Side-chain substitutions in a minibinder against a DUF2911 protein

The target was a DUF2911 domain-containing protein. Its binding site was made largely of loops, where positively charged lysines and arginines lay among nonpolar side chains, including proline, isoleucine and tryptophan.

Target sequence: MISFVTFGQTDKSKRPSPPDSVKVTTADGVTIAIHYSKPSLKGRQLGVDIAPVGKIWRMGANEATTFEVNKNVTIDGKALPAGKYSLYSIPGEQQSTIIFNKVWNQWGTKYDEGQDALRVEVSNTSTSTSQEQFTIMATPAGIVTFTWGEHAIPFQVKASKK

The starting design, a helical minibinder of 76 residues: MKKMTKEDIDKLLEKLEEIEKRGGDPYPEMKKFAEESGAPEEIIKKFKELRKKYGDDDFDPLDVEIYLEEVKDKLQ

Here is the predicted structure of the unmutated complex.
């Protein structure tokens, strides 16, 4: 008899907030790699029930969202050294604070402000259609956009001059 | 029933994280763990409500995390 039962196997694609990733190489030579999980609105109110205004939010679900760049860059003109970070935010009404944190290999709820590497204020924008799943996109121009519901938050990544 | 502390809520959140890493339906284990830990009936009832929130026996861990963090924020 050969019957195998596999225990402890994880199929993260079956999670209510499945994983996704983005990898792009920009025209100025930066490789941007992002791994995250995609929560859905499911009728929850953005800014109140989820991603609440004024509170730390893990910009995704499950494990911390990771953001990695292969070179020193600027994020909307602010310096960020090459490396791998976790992303967090403090959503606001007109602007949101995007946080790059040095501890990235953890569950997303384990935020430690003392490990912040950079905070950037980014203007909120709106979209004409609602994005049910939280989605991160990055373009060859170095624009990274976080979209959920009718809200979007973009920032610009550029290679640091040297 | 015992009063919940922030540490008691953190243990529930840690249990949810453990289950999520393994995959599968987290409701049976979360309910059992909460019951065995002596959690107030209010929490058990909330888990039952969240199980049926979307009308198809869905137990979204994000809803559970939201609820437990709200409970924790109200504790001293």
């Amino acid at each position: 008899m050969i019957s195998f039962v596999t225990f402890g196997q994880t199929d993260k694609s079956k999670r209510p907030s499945p994983p996704d990733s983005v990898k792009v190489t920009t025209a100025d030579g930066v490789t941007i790699a992002i791994h995250y999980s995609k929560p859905s609105l499911k009728g929850r109110q953005l800014g109140v029930d989820i991603a609440p205004v004024g509170k730390i939010w893990r910009m995704g679900a499950n494990e911390a969202t990771t953001f990695e760049v292969n070179k020193n860059v600027t994020i909307d003109g602010k310096a960020l050294p090459a490396g791998k970070y976790s992303l967090y935010s403090i959503p606001g009404e007109q602007q949101s604070t995007i946080i790059f944190n040095k501890v990235w290999n953890q569950w997303g709820t384990k935020y430690d402000e003392g490990q912040d590497a950079l905070r950037v204020e980014v203007s909120n924008t709106s979209t004409s259609t609602s994005q049910e799943q939280f989605t991160i996109m990055a373009t060859p121009a170095g624009i990274v956009t976080f979209t959920w519901g009718e809200h979007a938050i973009p920032f610009q990544v550029k290679a640091s001059k040297k | 029933m015992k009063k919940m502390t922030k540490e008691d809520i953190d243990k529930l959140l840690e249990k949810l994280e453990e289950i999520e890493k393994r995959g599968g339906d987290p409701y049976p284990e979360m309910k059992k763990f909460a019951e065995e830990s002596g959690a107030p009936e209010e929490i058990i009832k909330k888990f039952k409500e969240l199980r049926k929130k979307y009308g198809d026996d869905d137990f979204d861990p994000l809803d559970v995390e939201i609820y437990l963090e709200e409970v924790k924020d109200k504790l001293q």

Each mutant carried one substitution in the binder, made on the best design so far and ranked against it. All the structures and binding outcomes described here were computed, and none was measured.

The first mutant was D60->E. In a binder loop, D60 formed salt bridges, pairings of opposite charges, with the target's K42 and R44. Predicted affinity fell. The binder could no longer be placed on the target with confidence. Glutamate keeps the charge but adds a carbon, so the length of this side chain probably mattered.

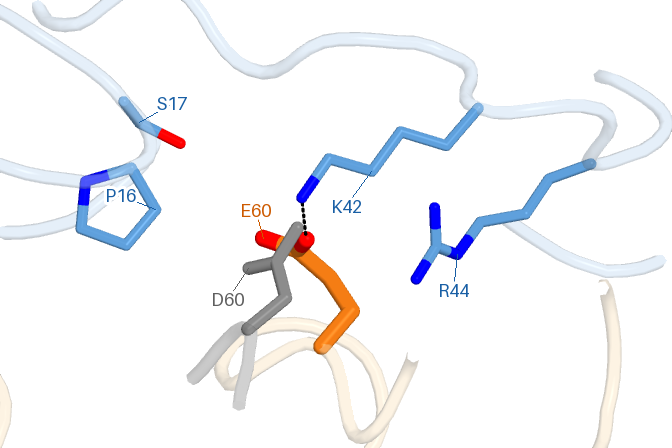
D60->E, with the old side chain in gray, the new one in orange, and target residues P16, S17, K42 and R44 in blue. Dashes in these pictures mark polar contacts in a single prediction; the text follows the consensus of the predictions, so the two can differ.

Next door, P61->L replaced a proline at the start of helix 4 that rested against the target's P16. The calculation disfavored it and gave no reliable complex. Proline restricts the backbone and often suits a helix's first turn, so it may have helped position the neighboring D60.

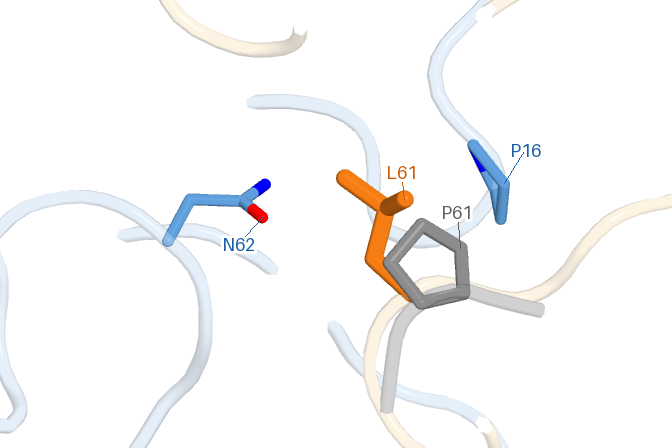
P61->L beside target residues P16 and N62.

D60->N swapped the aspartate that paired with target K42 and R44 for a neutral amide of similar size. Predicted binding was reduced, and the binder's position became uncertain. Together with the glutamate result, this suggested that the position needed both a negative charge and a short reach.

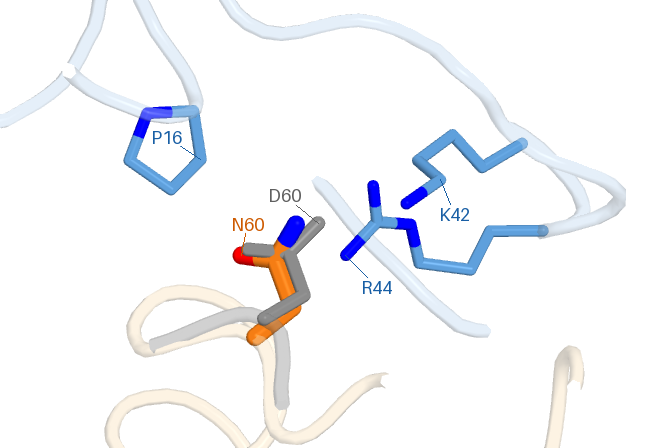
D60->N with target residues P16, K42 and R44.

In helix 1, E17->D shortened a glutamate that lay against the target's W107 and formed a salt bridge with its K110. Computed binding went down. No dependable arrangement emerged to inspect, but aspartate may have been too short to cover the tryptophan while reaching the lysine.

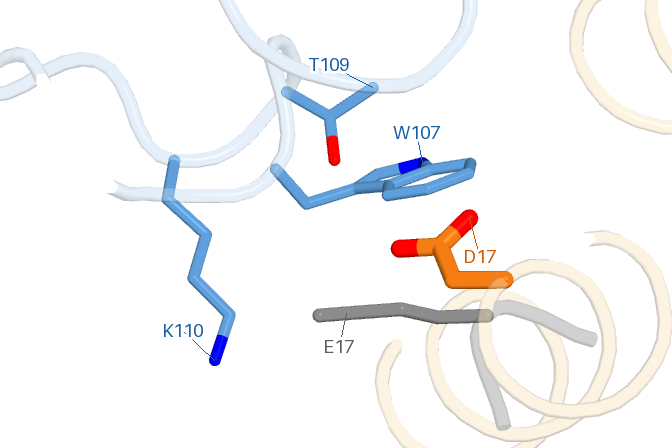
E17->D near target residues W107, T109 and K110.

L62->P replaced a helix 4 leucine that leaned on the target's R44. Predicted affinity dropped, with no convincing placement of the binder. Proline offers less nonpolar reach than leucine, and directly after the binder's P61 it may also have distorted the start of the helix.

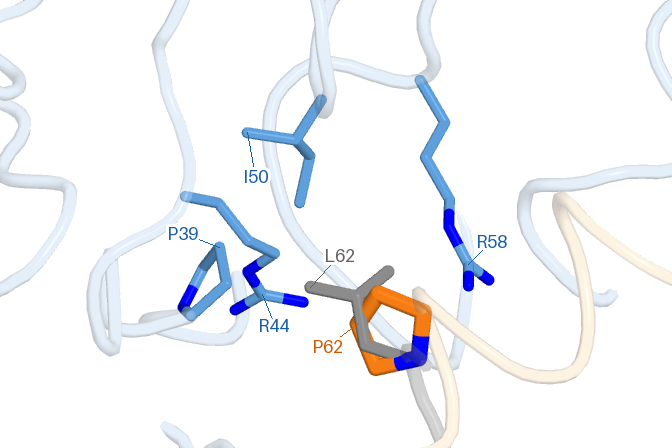
L62->P among target residues P39, R44, I50 and R58.

D58->E lengthened a loop aspartate that only grazed the target's K42. Predicted affinity rose, and the substitution was carried forward. E58 formed a salt bridge with that lysine, probably because the extra carbon brought its charge within range. Elsewhere, the binder's D60 gained contact with target P16, while its I66 lost contact with target I50.

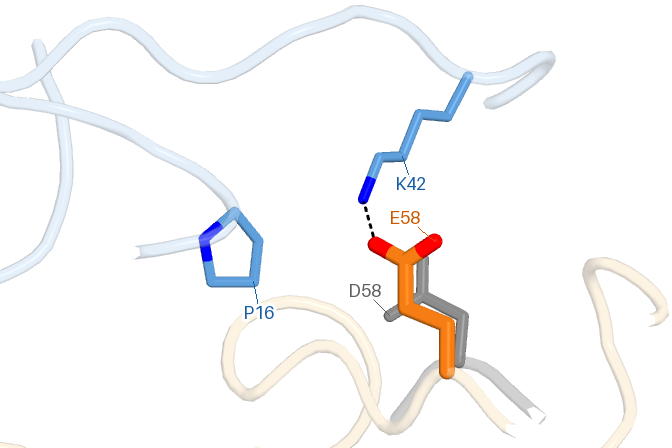
D58->E beside target residues P16 and K42.

E14->D shortened a helix 1 glutamate that made only faint contact with the target's K110. Predicted binding was essentially unchanged, so E14 stayed. The aspartate did form a salt bridge with the lysine, but surface charge pairs can be worth little, since each partner must give up favorable interactions with water.

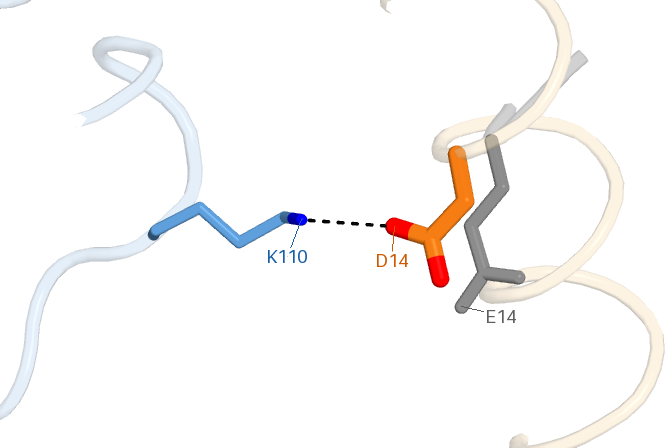
E14->D and target residue K110.

L62->Y put an aromatic ring in place of the leucine, which now touched target R44 and I50. This mutant was disfavored by the calculation. The tyrosine lay against the target's P39, I50 and A61 and hydrogen-bonded to its W57. Losing the contact with target R44 may have cost something, though the contacts alone did not settle the reason.

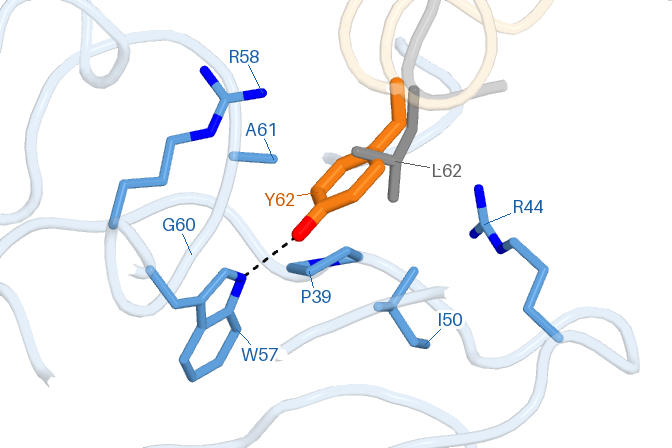
L62->Y among target residues P39, R44, I50, W57 and A61.

In helix 1, E20->V replaced a glutamate that touched the target's W107 and had a backbone hydrogen bond with its R15. Computed binding went up, making this the best design so far. Valine kept the tryptophan contact without the hydrogen bond. A nonpolar side chain was plausibly a better neighbor for the ring than an acid, which is costly to shield from water.

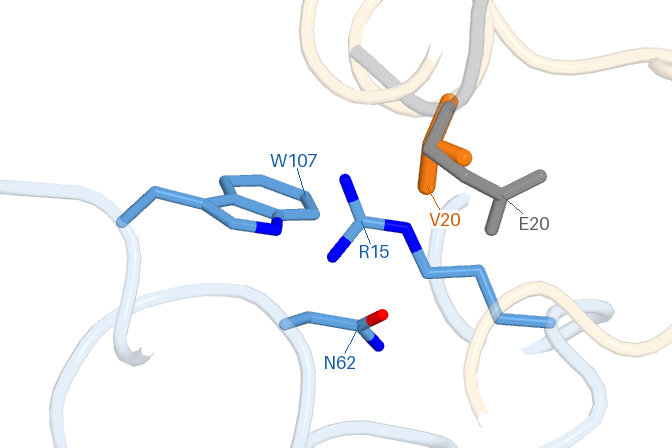
E20->V with target residues R15, N62 and W107.

D60->V put a branched nonpolar residue where aspartate touched target P16 and paired with target K42 and R44. Predicted affinity fell. Valine merely brushed the proline and could form no salt bridges, which fitted the apparent need for a short acid here.

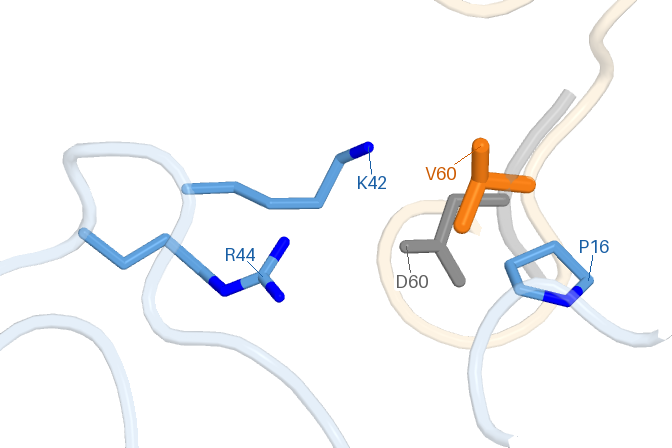
D60->V near target residues P16, K42 and R44.

E14->D came up again, now in the design carrying V20, where E14 had no consistent contact with the target. Computed binding stayed about level, and the substitution was not kept. D14 again paired with target K110, while the binder's E65 lost a hydrogen bond to target W107. The changes may have offset each other, or the new pair may simply have added little.

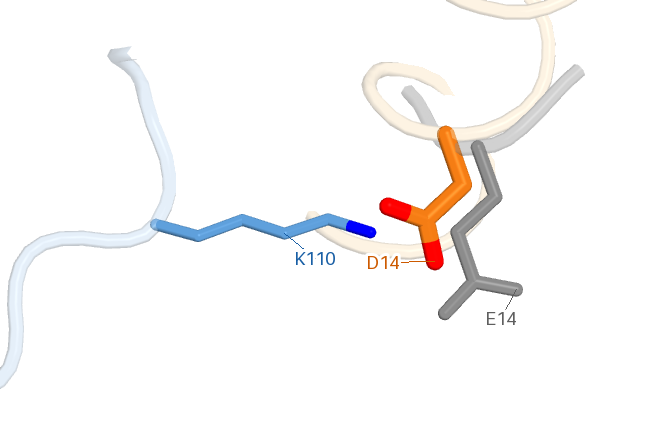
E14->D next to target residue K110.

E58->Y replaced the loop glutamate that rested on target P16 and paired with target K42. Predicted binding was reduced. Tyrosine touched the same residues but offered no charge, and the binder's D60 also lost its salt bridge to the lysine. This part of the target seemed to need an acid within reach more than added bulk.

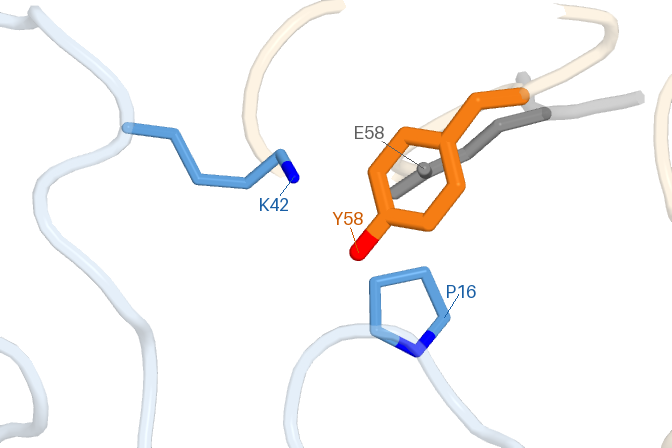
E58->Y beside target residues P16 and K42.

D60->P exchanged the aspartate, with its contact to target P16 and salt bridges to target K42 and R44, for a rigid ring. Computed binding went down sharply. Only a glancing contact with the arginine remained at this position. Beyond removing the charge, proline probably constrained the loop just where it entered helix 4.

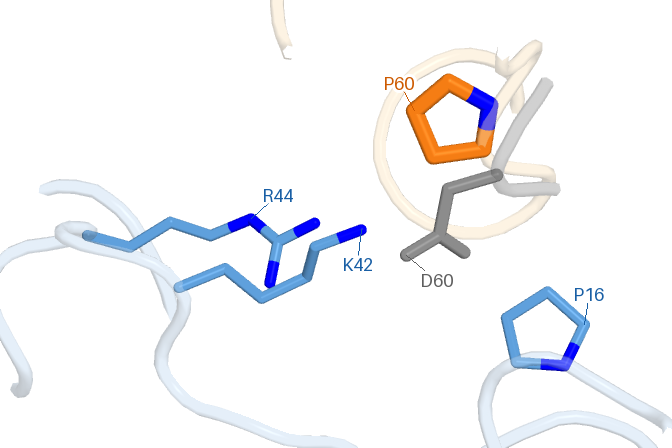
D60->P with target residues P16, K42 and R44.

E17->L put leucine in place of the glutamate that spanned target W107 and K110. Predicted affinity fell steeply. Leucine still touched the tryptophan, but the salt bridge was gone and the binder shifted. Its V20 left target W107, and its E58 and D60 lost their bridges to target K42 and R44, respectively. New links formed from binder E14 to target K110 and from binder Y54 to the target backbone at K42 and G43, apparently without compensating. With the aspartate result, this suggested that E17 used both length and charge to hold the binder in place.

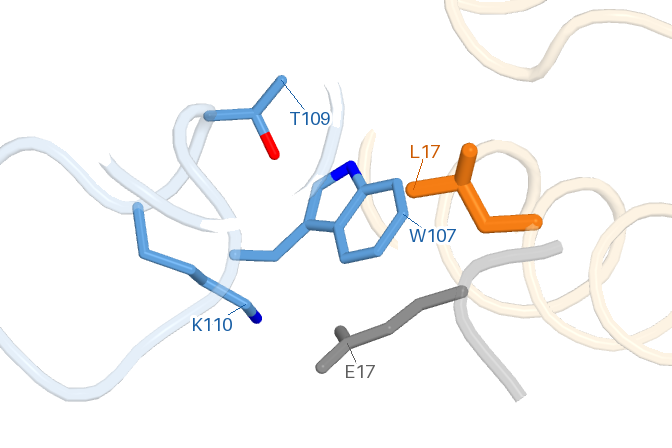
E17->L near target residues W107, T109 and K110.

In helix 4, E69->L replaced a glutamate that only skimmed the target's T109. Predicted binding was improved, and L69 joined E58 and V20 in the best design so far. Leucine's contact with the threonine was just as slight, so the contacts did not explain the gain. Removing a negative charge one turn from the binder's E65 might have steadied the helix.

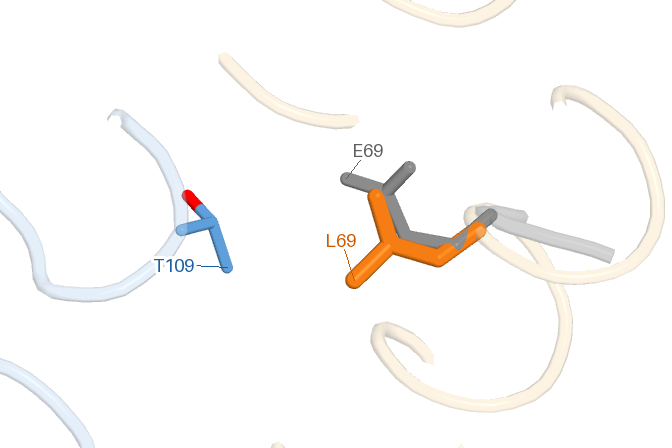
E69->L and target residue T109.

L62->Y was then made on this design, in which the leucine sat against target I50. Predicted affinity hardly moved, and leucine was retained. Tyrosine touched the target's P39, R44, I50, R58, A61 and W148, with hydrogen bonds to its W57 and the backbone of its G60. Meanwhile, the binder's I66 lost the contact it had regained with target I50. Touching the target's R44 may have helped tyrosine fare better than before, but in neither setting did its wider contacts put it ahead of leucine.

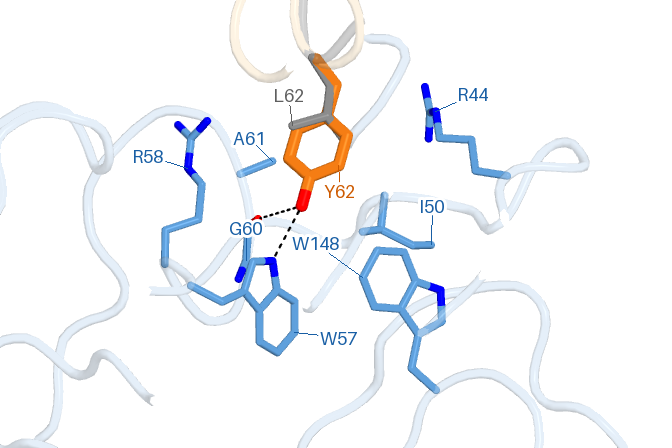
L62->Y among target residues R44, I50, W57, R58, G60, A61 and W148.

R22->K exchanged one positive residue for another in helix 1, where arginine had marginal contact with the target's T10. The calculation showed no clear preference, so R22 remained. Lysine made a backbone hydrogen bond with the threonine, which seemed to matter little at this edge of the interface.

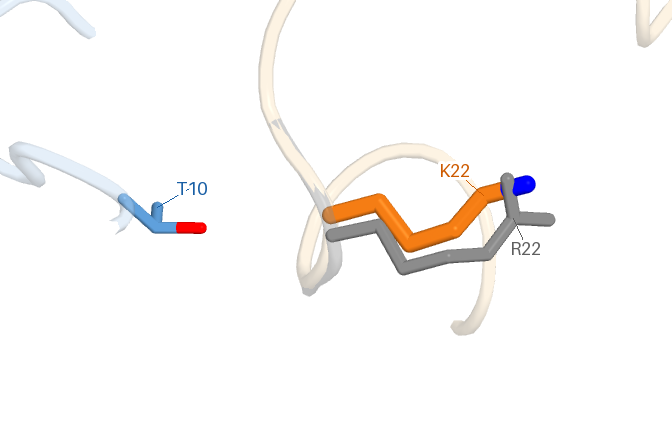
R22->K beside target residue T10.

V20->F enlarged the nonpolar side chain resting on target W107. Predicted binding was about the same, and valine was kept. Phenylalanine reached the target's R15 and P16 as well as the tryptophan. The position apparently had room for a ring, but a small nonpolar residue already supplied the benefit.

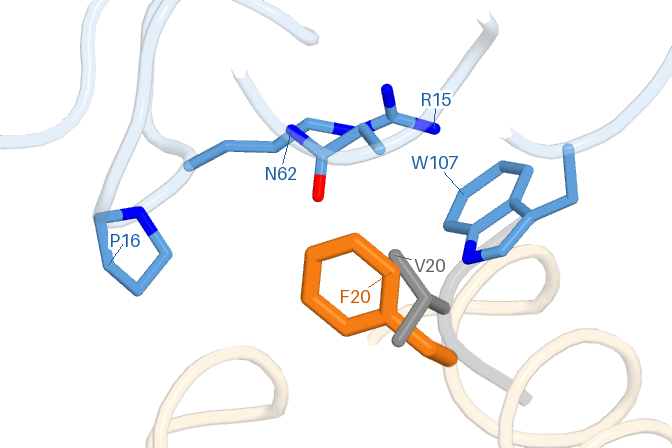
V20->F with target residues R15, P16, N62 and W107.

E65->Y replaced a helix 4 glutamate that formed a salt bridge with the target's R58, hydrogen-bonded to its W107 and touched its T109. The calculation strongly disfavored the mutant and could not settle on a trustworthy complex. Tyrosine probably could not reproduce the acid's polar interactions, and its ring may have crowded the site.

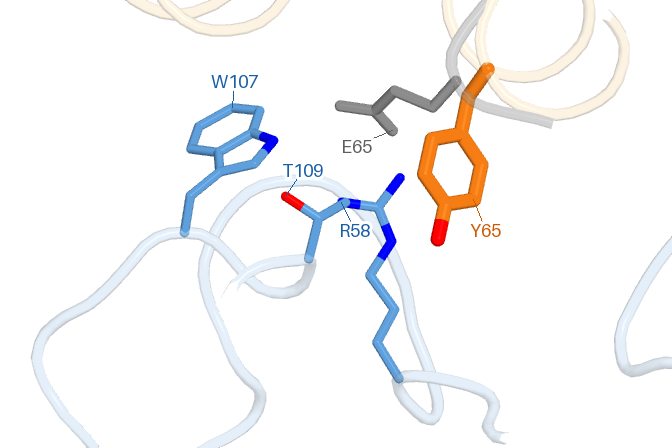
E65->Y near target residues R58, W107 and T109.

The best design overall carried E20->V, D58->E and E69->L. It ranked far above the start in predicted binding, and its interface was modelled with confidence.

Its sequence: MKKMTKEDIDKLLEKLEEIVKRGGDPYPEMKKFAEESGAPEEIIKKFKELRKKYGDDEFDPLDVEIYLLEVKDKLQ

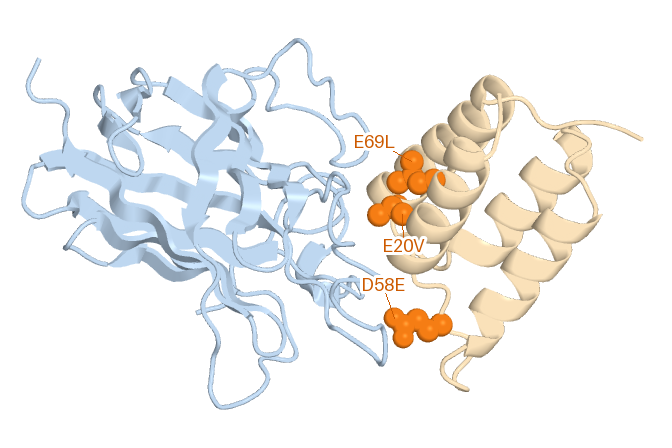
The final complex, with the target in pale blue, the binder in pale orange, and the side chains that differ from the start as orange spheres.

Against this target, the predictions favored acids of the right length facing the positively charged loops. On the binder, that meant a short aspartate at 60 for target K42 and R44, and glutamates at 58 for target K42, at 17 for target K110 and at 65 for target R58. Around these, they favored a nonpolar residue at 20 against target W107, proline at 61, and leucine at 62 against target I50. Leucine was also preferred to glutamate at 69, for unclear reasons. The binder's K21, Y54, D63 and I66 contributed modelled contacts too, but were never varied.

The predictions argued against neutralizing the acids at binder positions 17, 58, 60 and 65, against treating aspartate and glutamate as interchangeable at 17, 58 and 60, and against proline at 60 or 62. Extra contacts from larger rings at 20 and 62, or from peripheral polar links at 14 and 22, brought no predicted gain.